Designing a minibinder for adenine phosphoribosyltransferase

The target is adenine phosphoribosyltransferase.

Target sequence: MAEPELQLVARRIRSFPDFPIPGVLFRDISPLLKDPDSFRASIRLLANHLKSKHGGKIDYIAGLDSRGFLFGPSLAQELGLGCVLIRKRGKLPGPTVSASYALEYGKAELEIQKDALEPGQKVVIVDDLLATGGTMCAACQLLGQLRAEVVECVSLVELTSLKGREKLGPVPFFSLLQYE

Starting binder sequence: LSEAERKFRAEARLIARALVRLERQYERGEIGEERFKRRKLTIGLELVDAKDDYDLAADYKMSFFERAVRKYEAQR

Structure prediction before any mutation:
């Protein structure tokens, strides 16, 4: 069943064939970000899911570098929470912890400041897209190093053919829109 | 070239190599169409992510700090 707000969000996702390379169908979120009603709807839908599932037992939203930053603070504001940043290596000041993930061409690392979270705090991780799940899985590992509890991961879009949801194992995951 | 641009070019070369390798594997029949499509999609998304990092880093390379240093260096 399609909810009216979900249809509003879905209509703002633009498909670009052969970008950035031939044979790839890119899902562009720029029209969503540009439309205030559709963007607000996307945030409200994510927030309502989290409120319904966790009953207000969330301490922080963690936004993933880079496009998760487009959703993290807005989602946190909707929920009355703060937002912490998970960034690519070398972009945060102060002492950090890190976790690595594989790429088709190498490896990359994520970081969070050691003082961003305290043991036992309940965190939701948000990104714009779940693809292979590598980045999101590394983010879960990273929060585990701080002994925080990842209660759910969420994204605007999920690319189901890449099976990223399976990479997250027992960590709950929710997405607004699913494409193959 | 700026440091951000050198880093992106180095990363882009690695990505290009991975794509060519994948295409050769598919042409040789070493992987099926479904796996080829999934890995090509993954490479494409990784290229977008690398480009996002470059665009953001280029903005930082023209920071107020760098401009201030240039102003100081021009004082003579």
């Amino acid at each position: 069943m399609a909810e009216p707000e979900l249809q509003l969000v879905a209509r703002r996702i633009r498909s670009f064939p052969d970008f950035p390379i031939p044979g790839v169908l890119f899902r562009d979120i720029s029209p969503l970000l540009k439309d205030p009603d559709s963007f607000r709807a996307s945030i409200r839908l994510l927030a309502n899911h989290l409120k319904s599932k966790h009953g207000g037992k969330i301490d922080y939203i963690a936004g993933l570098d880079s496009r998760g930053f487009l959703f993290g603070p807005s989602l946190a504001q909707e929920l009355g929470l703060g937002c912490v940043l998970i960034r690519k290596r070398g972009k945060l000041p102060g002492p950090t912890v890190s976790a690595s993930y594989a790429l088709e061409y190498g490896k990359a690392e994520l970081e969070i400041q050691k003082d961003a979270l305290e043991p036992g705090q309940k965190v939701v991780i948000v990104d714009d897209l779940l693809a292979t799940g590598g980045t999101m899985c590394a983010a879960c590992q990273l929060l585990g190093q701080l002994r925080a509890e990842v209660v759910e991961c969420v994204s605007l879009v999920e690319l189901t053919s890449l099976k990223g949801r399976e990479k997250l194992g027992p960590v709950p995951f929710f997405s607004l829109l699913q494409y193959e | 070239l700026s440091e951000a641009e050198r880093k992106f070019r180095a990363e882009a070369r690695l990505i290009a190599r991975a794509l060519v390798r994948l295409e050769r594997q598919y042409e040789r029949g070493e992987i099926g169409e479904e796996r080829f499509k999934r890995r090509k999609l993954t490479i494409g998304l990784e290229l977008v992510d690398a480009k996002d990092d470059y665009d953001l880093a280029a903005d930082y390379k023209m920071s107020f700090f760098e401009r201030a240093v240039r102003k100081y260096e021009a004082q003579r």

All structures and effects described here come from computation, and none has been measured by experiment.

1. The first mutant is E46K, and relative to the starting design, our baseline, predicted binding is about unchanged. Glu46, in the binder's second helix, lies against the target's loop residues Leu103, Glu104 and Tyr105 and hydrogen-bonds to the Glu104 backbone. Lysine keeps only the Leu103 and Tyr105 contacts. Removing a negative charge near Glu104 may offset the lost bond.

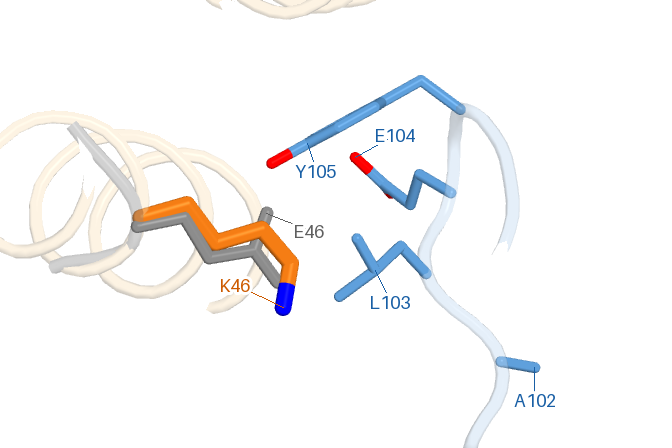
E46K beside target residues Ala102 to Tyr105, with the old side chain gray, the new one orange and the target's residues blue. Here and below, any dashes link polar atoms that lie close in one sampled model; the text goes by what most predictions agree on, which may be fewer bonds.

2. The effect of L45E with E46D on predicted binding is negative. In the second helix, position 45 trades the target's Leu129 for Leu159, while the shorter Asp46 reaches only Tyr105 and loses the backbone hydrogen bond. A charge among leucines and a shortened reach could each be costly, but this mutant cannot separate them.

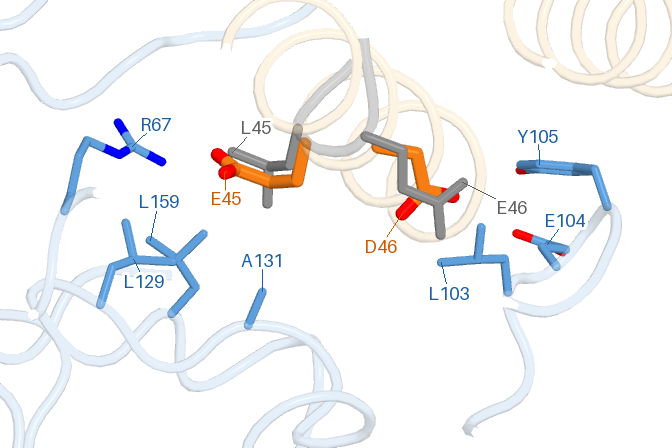
L45E and E46D, with target residues including Leu103 to Tyr105, Leu129 and Leu159.

3. With E11L and E46Q, the modelled association with the target seems to improve, and this mutant becomes the baseline. Leu11, in the first helix, still touches the target's Tyr105 but cannot hydrogen-bond to it as glutamate does. Gln46 keeps all of Glu46's contacts, including the backbone bond, without carrying a negative charge beside Glu104. That is a plausible source of the gain, although the mutations arrive together.

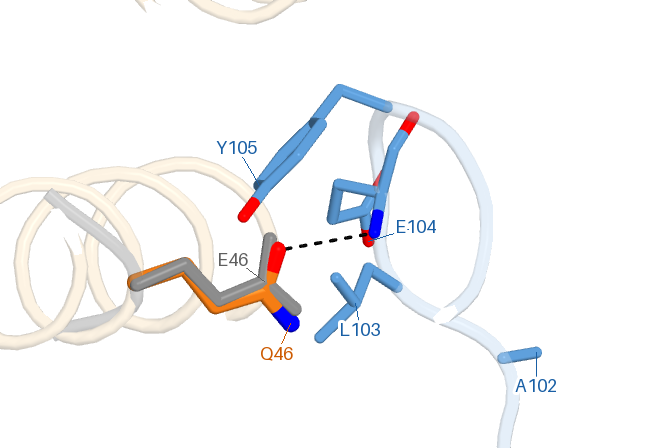
E46Q beside target residues Ala102 to Tyr105.

4. Introduce L14F and what you get is a large decline in predicted binding. Leucine and phenylalanine at this first-helix position both contact the target's Tyr105, but the binder's Leu11 and Ile15 now lose their hold on it. The larger ring may displace its neighbors, and new contacts elsewhere, including a hydrogen bond from Gln46 to the Tyr105 backbone, do not compensate.

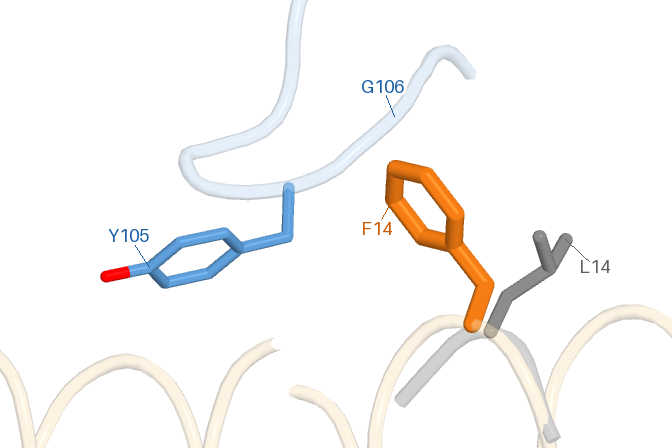
L14F with the target's Tyr105 and Gly106.

5. Here L14F with R38E lowers computed binding. Arg38, in the second helix, rests against the target's Ser161 and Leu162, whereas glutamate keeps only Leu162. Phe14 again meets Tyr105, this time without displacing Leu11 or Ile15, so displacement cannot be its whole problem. Since L14F alone is already unfavorable, we cannot blame R38E for the decline.

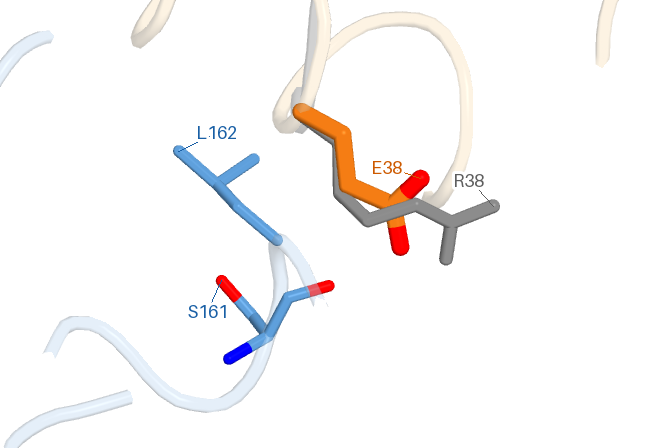
R38E with the target's Ser161 and Leu162.

6. For I43Y with D52Y, both in the second helix, predicted binding deteriorates sharply against the baseline. Tyr43 retains isoleucine's contact with the target's Glu104, but Tyr52 gives up aspartate's salt bridge to Arg67 and only grazes Ser66 and Arg67. The binder's Thr42 also loses Glu104 and Thr132, and Gln46 loses its backbone bond. The missing charge pair, the added bulk or both may be responsible.

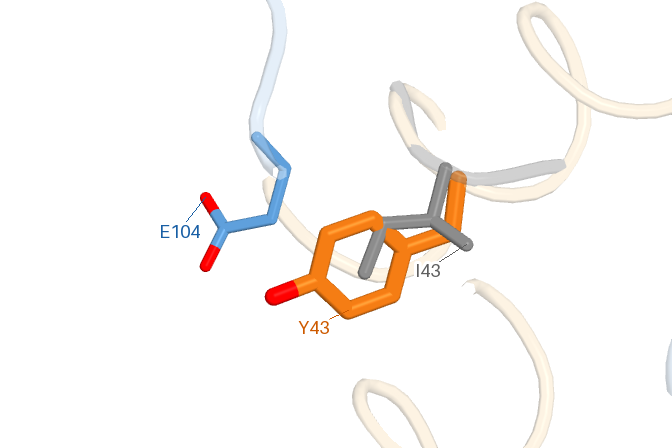
I43Y beside the target's Glu104.

7. The effect of A18V on modelled binding is negative. Ala18, in the first helix, touches the target's Tyr105, and valine reaches Glu104 as well. Farther away, the binder's Asp49 switches its salt bridge from Lys88 to Arg67, and its Asp53 comes near the like-charged target residue Asp65. That repulsion may contribute, but the local contacts do not explain the decline.

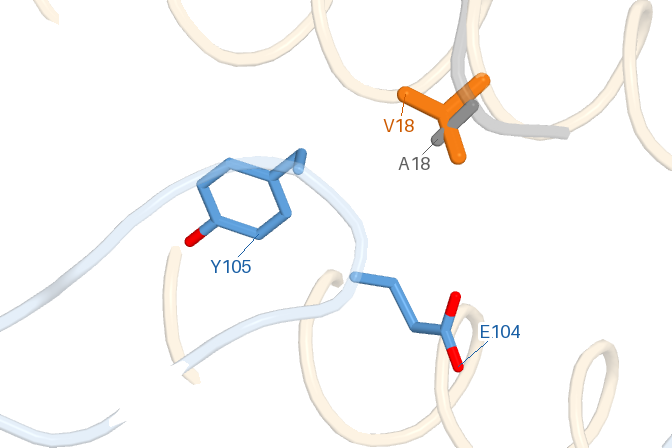
A18V with the target's Glu104 and Tyr105.

8. With I43A, the predicted association deteriorates greatly. Ile43 lies against the target's Glu104, whereas alanine merely brushes Tyr105. The binder's Thr42 also loses Glu104, Leu11 loses Tyr105 and Arg38 loses Ser161, though some contacts form elsewhere. Isoleucine's branched hydrophobic side chain probably helps seat the binder against this loop in a way that a methyl group cannot.

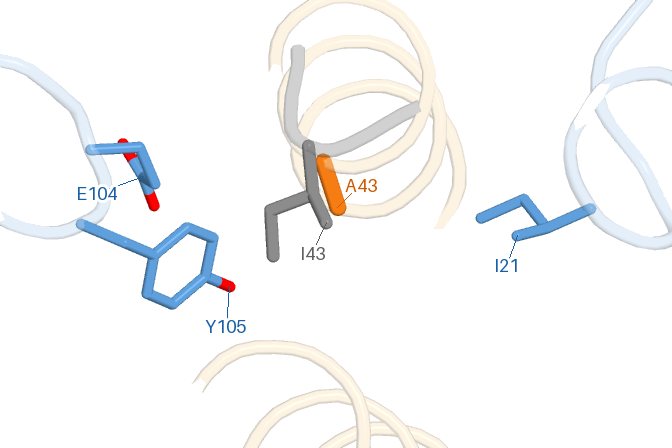
I43A with the target's Ile21, Glu104 and Tyr105.

9. Introduce A57S and the model gives an improvement in binding, so this mutant is the new baseline. Position 57 sits in a binder loop, and neither alanine nor serine makes a lasting contact with the target. A hydroxyl might suit the loop's shape or its exposure to water, but the contacts offer no explanation.

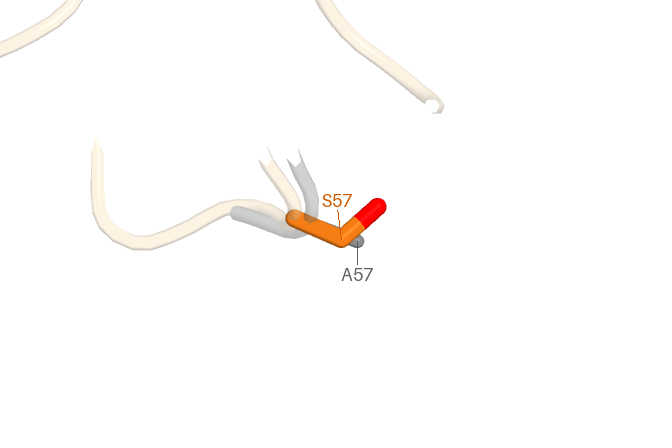
A57S, with no target residue close enough to be drawn.

10. Here R39Y lowers predicted binding by a large margin. Arg39, in the second helix, lies along the target's Glu104 and forms a salt bridge with it. Tyrosine has no charge to offer and scarcely reaches that residue. The binder's Thr42 loses Glu104 and Thr132, and Leu11 loses Tyr105, suggesting that the charge pair steadies the surrounding interface.

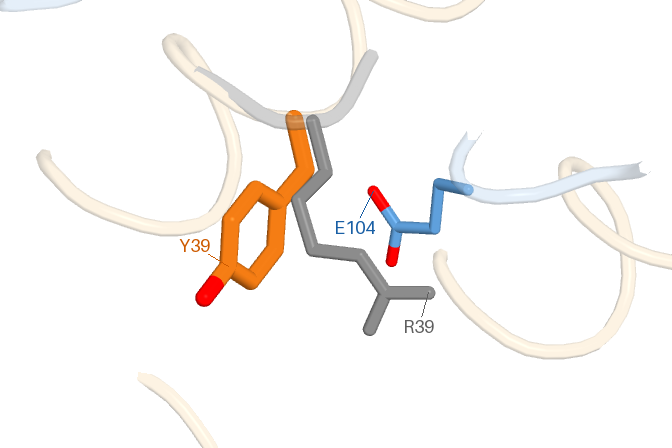
R39Y beside the target's Glu104.

11. For A18V, now on the baseline containing Ser57, computed binding stays about the same. Valine again adds the target's Glu104 to alanine's Tyr105 contact, while the binder's Leu14 loses its packing with Tyr105 and Arg39 its packing with Glu104. On neither baseline does the extra bulk bring a benefit.

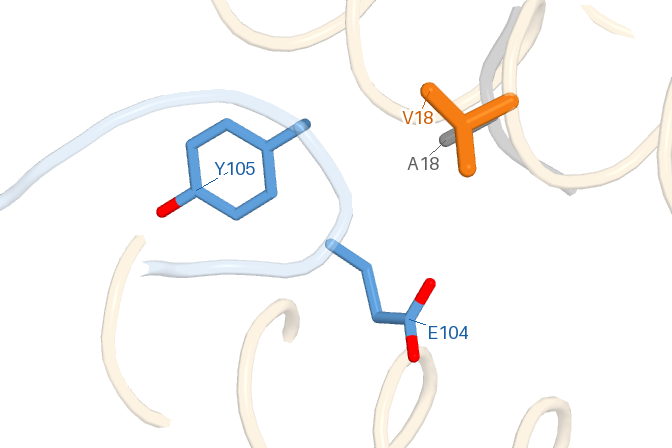
A18V on the Ser57 baseline, with the target's Glu104 and Tyr105.

12. The effect of L11E on predicted binding is positive, and the mutant becomes the baseline. This reversion keeps the contact with the target's Tyr105 and restores the hydrogen bond that leucine cannot make, a natural pairing of carboxylate and tyrosine. It also suggests that the gain in mutant 3 comes from Gln46, in spite of Leu11.

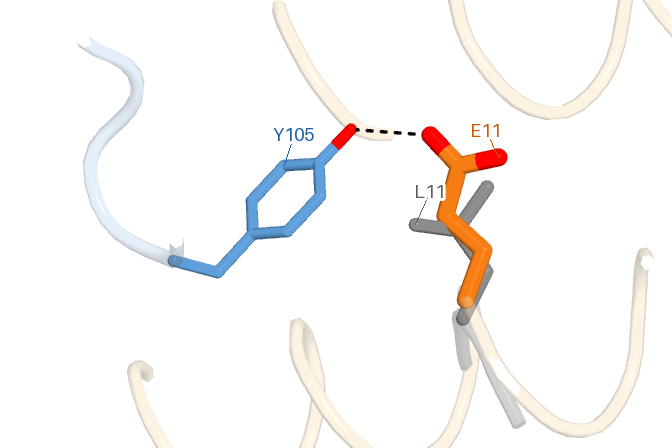
L11E beside the target's Tyr105.

13. With V48A, the modelled association seems to hold, and the baseline stays. Val48, in the second helix, meets the target's Pro20 and Phe26, while alanine keeps only Pro20. The binder's Asp49 shifts its salt bridge from Arg67 to Lys88. Contact between position 48 and Phe26 therefore appears dispensable.

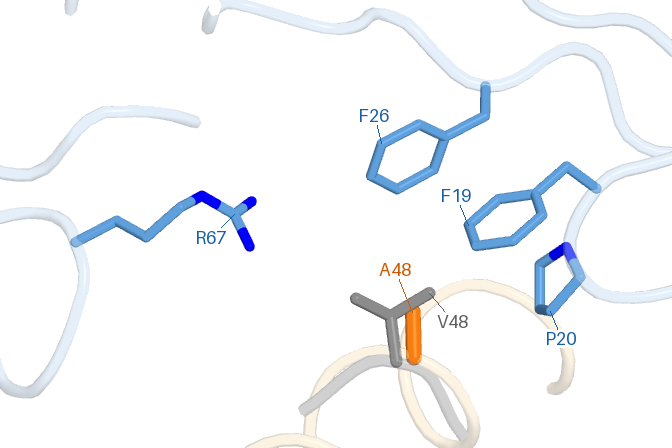
V48A with the target's Phe19, Pro20, Phe26 and Arg67.

14. Introduce K40I and you get essentially no shift in predicted binding, so it is not kept. Lys40, in the second helix, touches the target's Ile21 and hydrogen-bonds to the Pro22 backbone. Isoleucine gives up both and meets Gly23 instead, while the binder's Leu41 gains Leu159. Either the hydrogen bond is worth little or the new contacts replace it.

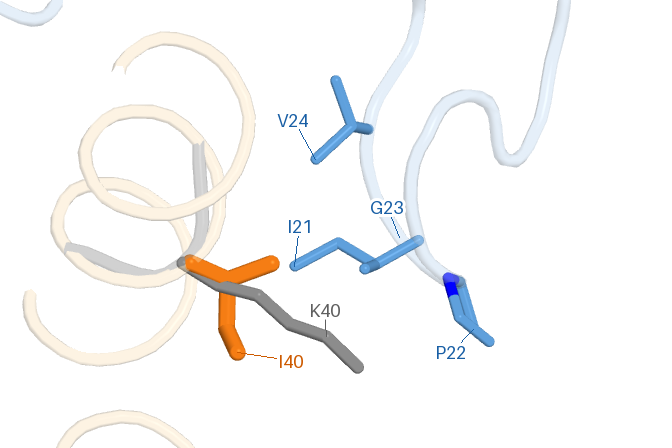
K40I beside target residues Ile21 to Val24.

15. Here R39M with M62I lowers computed binding. Methionine is long and flexible like arginine, but it forms no salt bridge and hardly meets the target's Glu104. In the third helix, Ile62 loses methionine's faint contact with Pro20. Given the R39Y result, the missing charge is the likelier cause, though M62I may contribute.

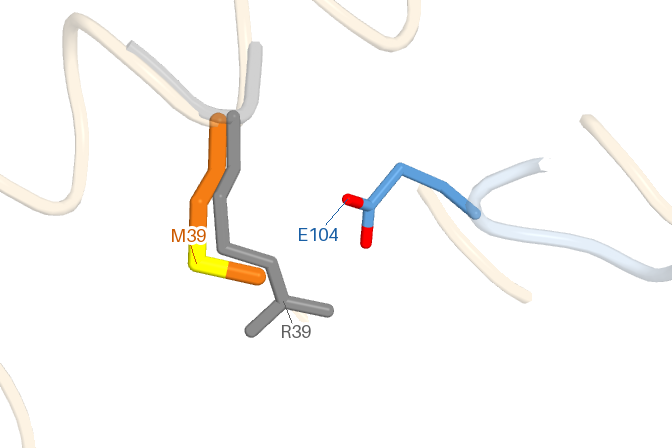
R39M beside the target's Glu104.

16. For Q46F with M62S, predicted binding falls far below the baseline. Phe46 keeps the target's Leu103 and Tyr105 but loses Glu104 and the backbone bond, and Ser62 no longer grazes Pro20. The binder's Glu11 also lets go of Tyr105. Lys46 loses the same backbone bond with little net effect, so the ring's bulk or the change at 62 probably matters too.

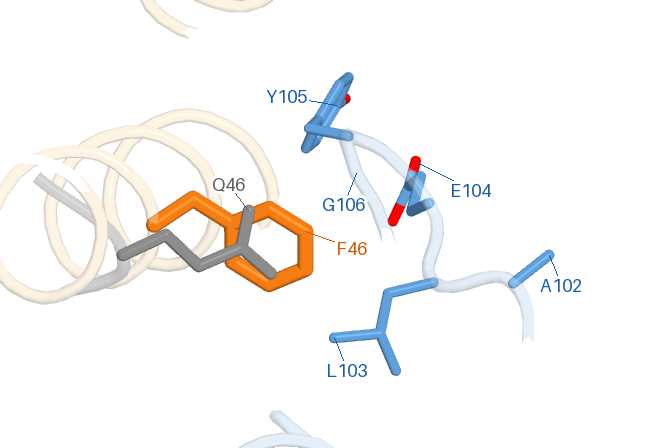
Q46F beside target residues Ala102 to Gly106.

17. The effect of E11N with A50G on modelled binding is strongly negative. The shorter Asn11 loses the hydrogen bond and only skims the target's Tyr105, while Gly50, in the second helix, loses alanine's faint contact with that residue. The binder's Thr42, Ile43 and Leu45 also shed contacts. Glycine may loosen the helix, but the two effects cannot be separated.

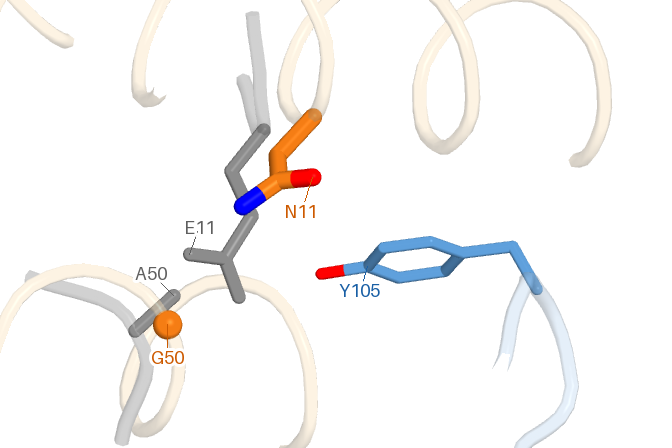
E11N and A50G with the target's Tyr105.

The best design is mutant 12, which differs from the start by E46Q and A57S. It is predicted to bind far better than the starting design, and its interface is modelled with confidence.

Final binder sequence: LSEAERKFRAEARLIARALVRLERQYERGEIGEERFKRRKLTIGLQLVDAKDDYDLSADYKMSFFERAVRKYEAQR

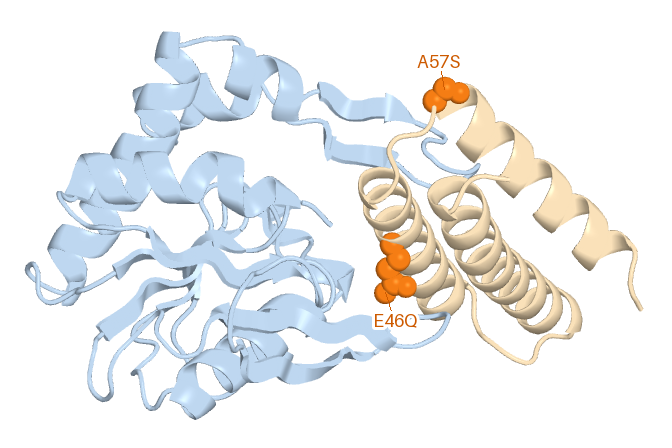
The whole final complex, with the target pale blue, the binder pale orange and the side chains changed by E46Q and A57S as orange spheres.

The predictions favor a binder that closely fits the target's loop from Leu103 to Tyr105. Around Glu104, they favor a positive charge at binder position 39, a branched hydrophobic side chain at 43 and a neutral amide at 46 that bonds to the backbone. Around Tyr105, they favor hydrogen-bonding glutamate at 11 and leucine at 14, with alanine sufficient at 18. Serine is preferred at 57, for reasons the contacts do not reveal.

The best model also sets the binder's Leu45 against the target's Phe26 and Leu129, and pairs its Asp49, Asp52 and Asp53 with the basic patch of Arg67, Lys88 and Lys91, although none of these is tested alone. Binder positions 40 and 48 tolerate the substitutions tried. The predictions argue against removing the charge at 39, shrinking 43 or placing aromatic rings at 14 or 39. On the weaker evidence of paired mutations, they also disfavor rings at 43, 46 and 52, an acid at 45 and glycine at 50.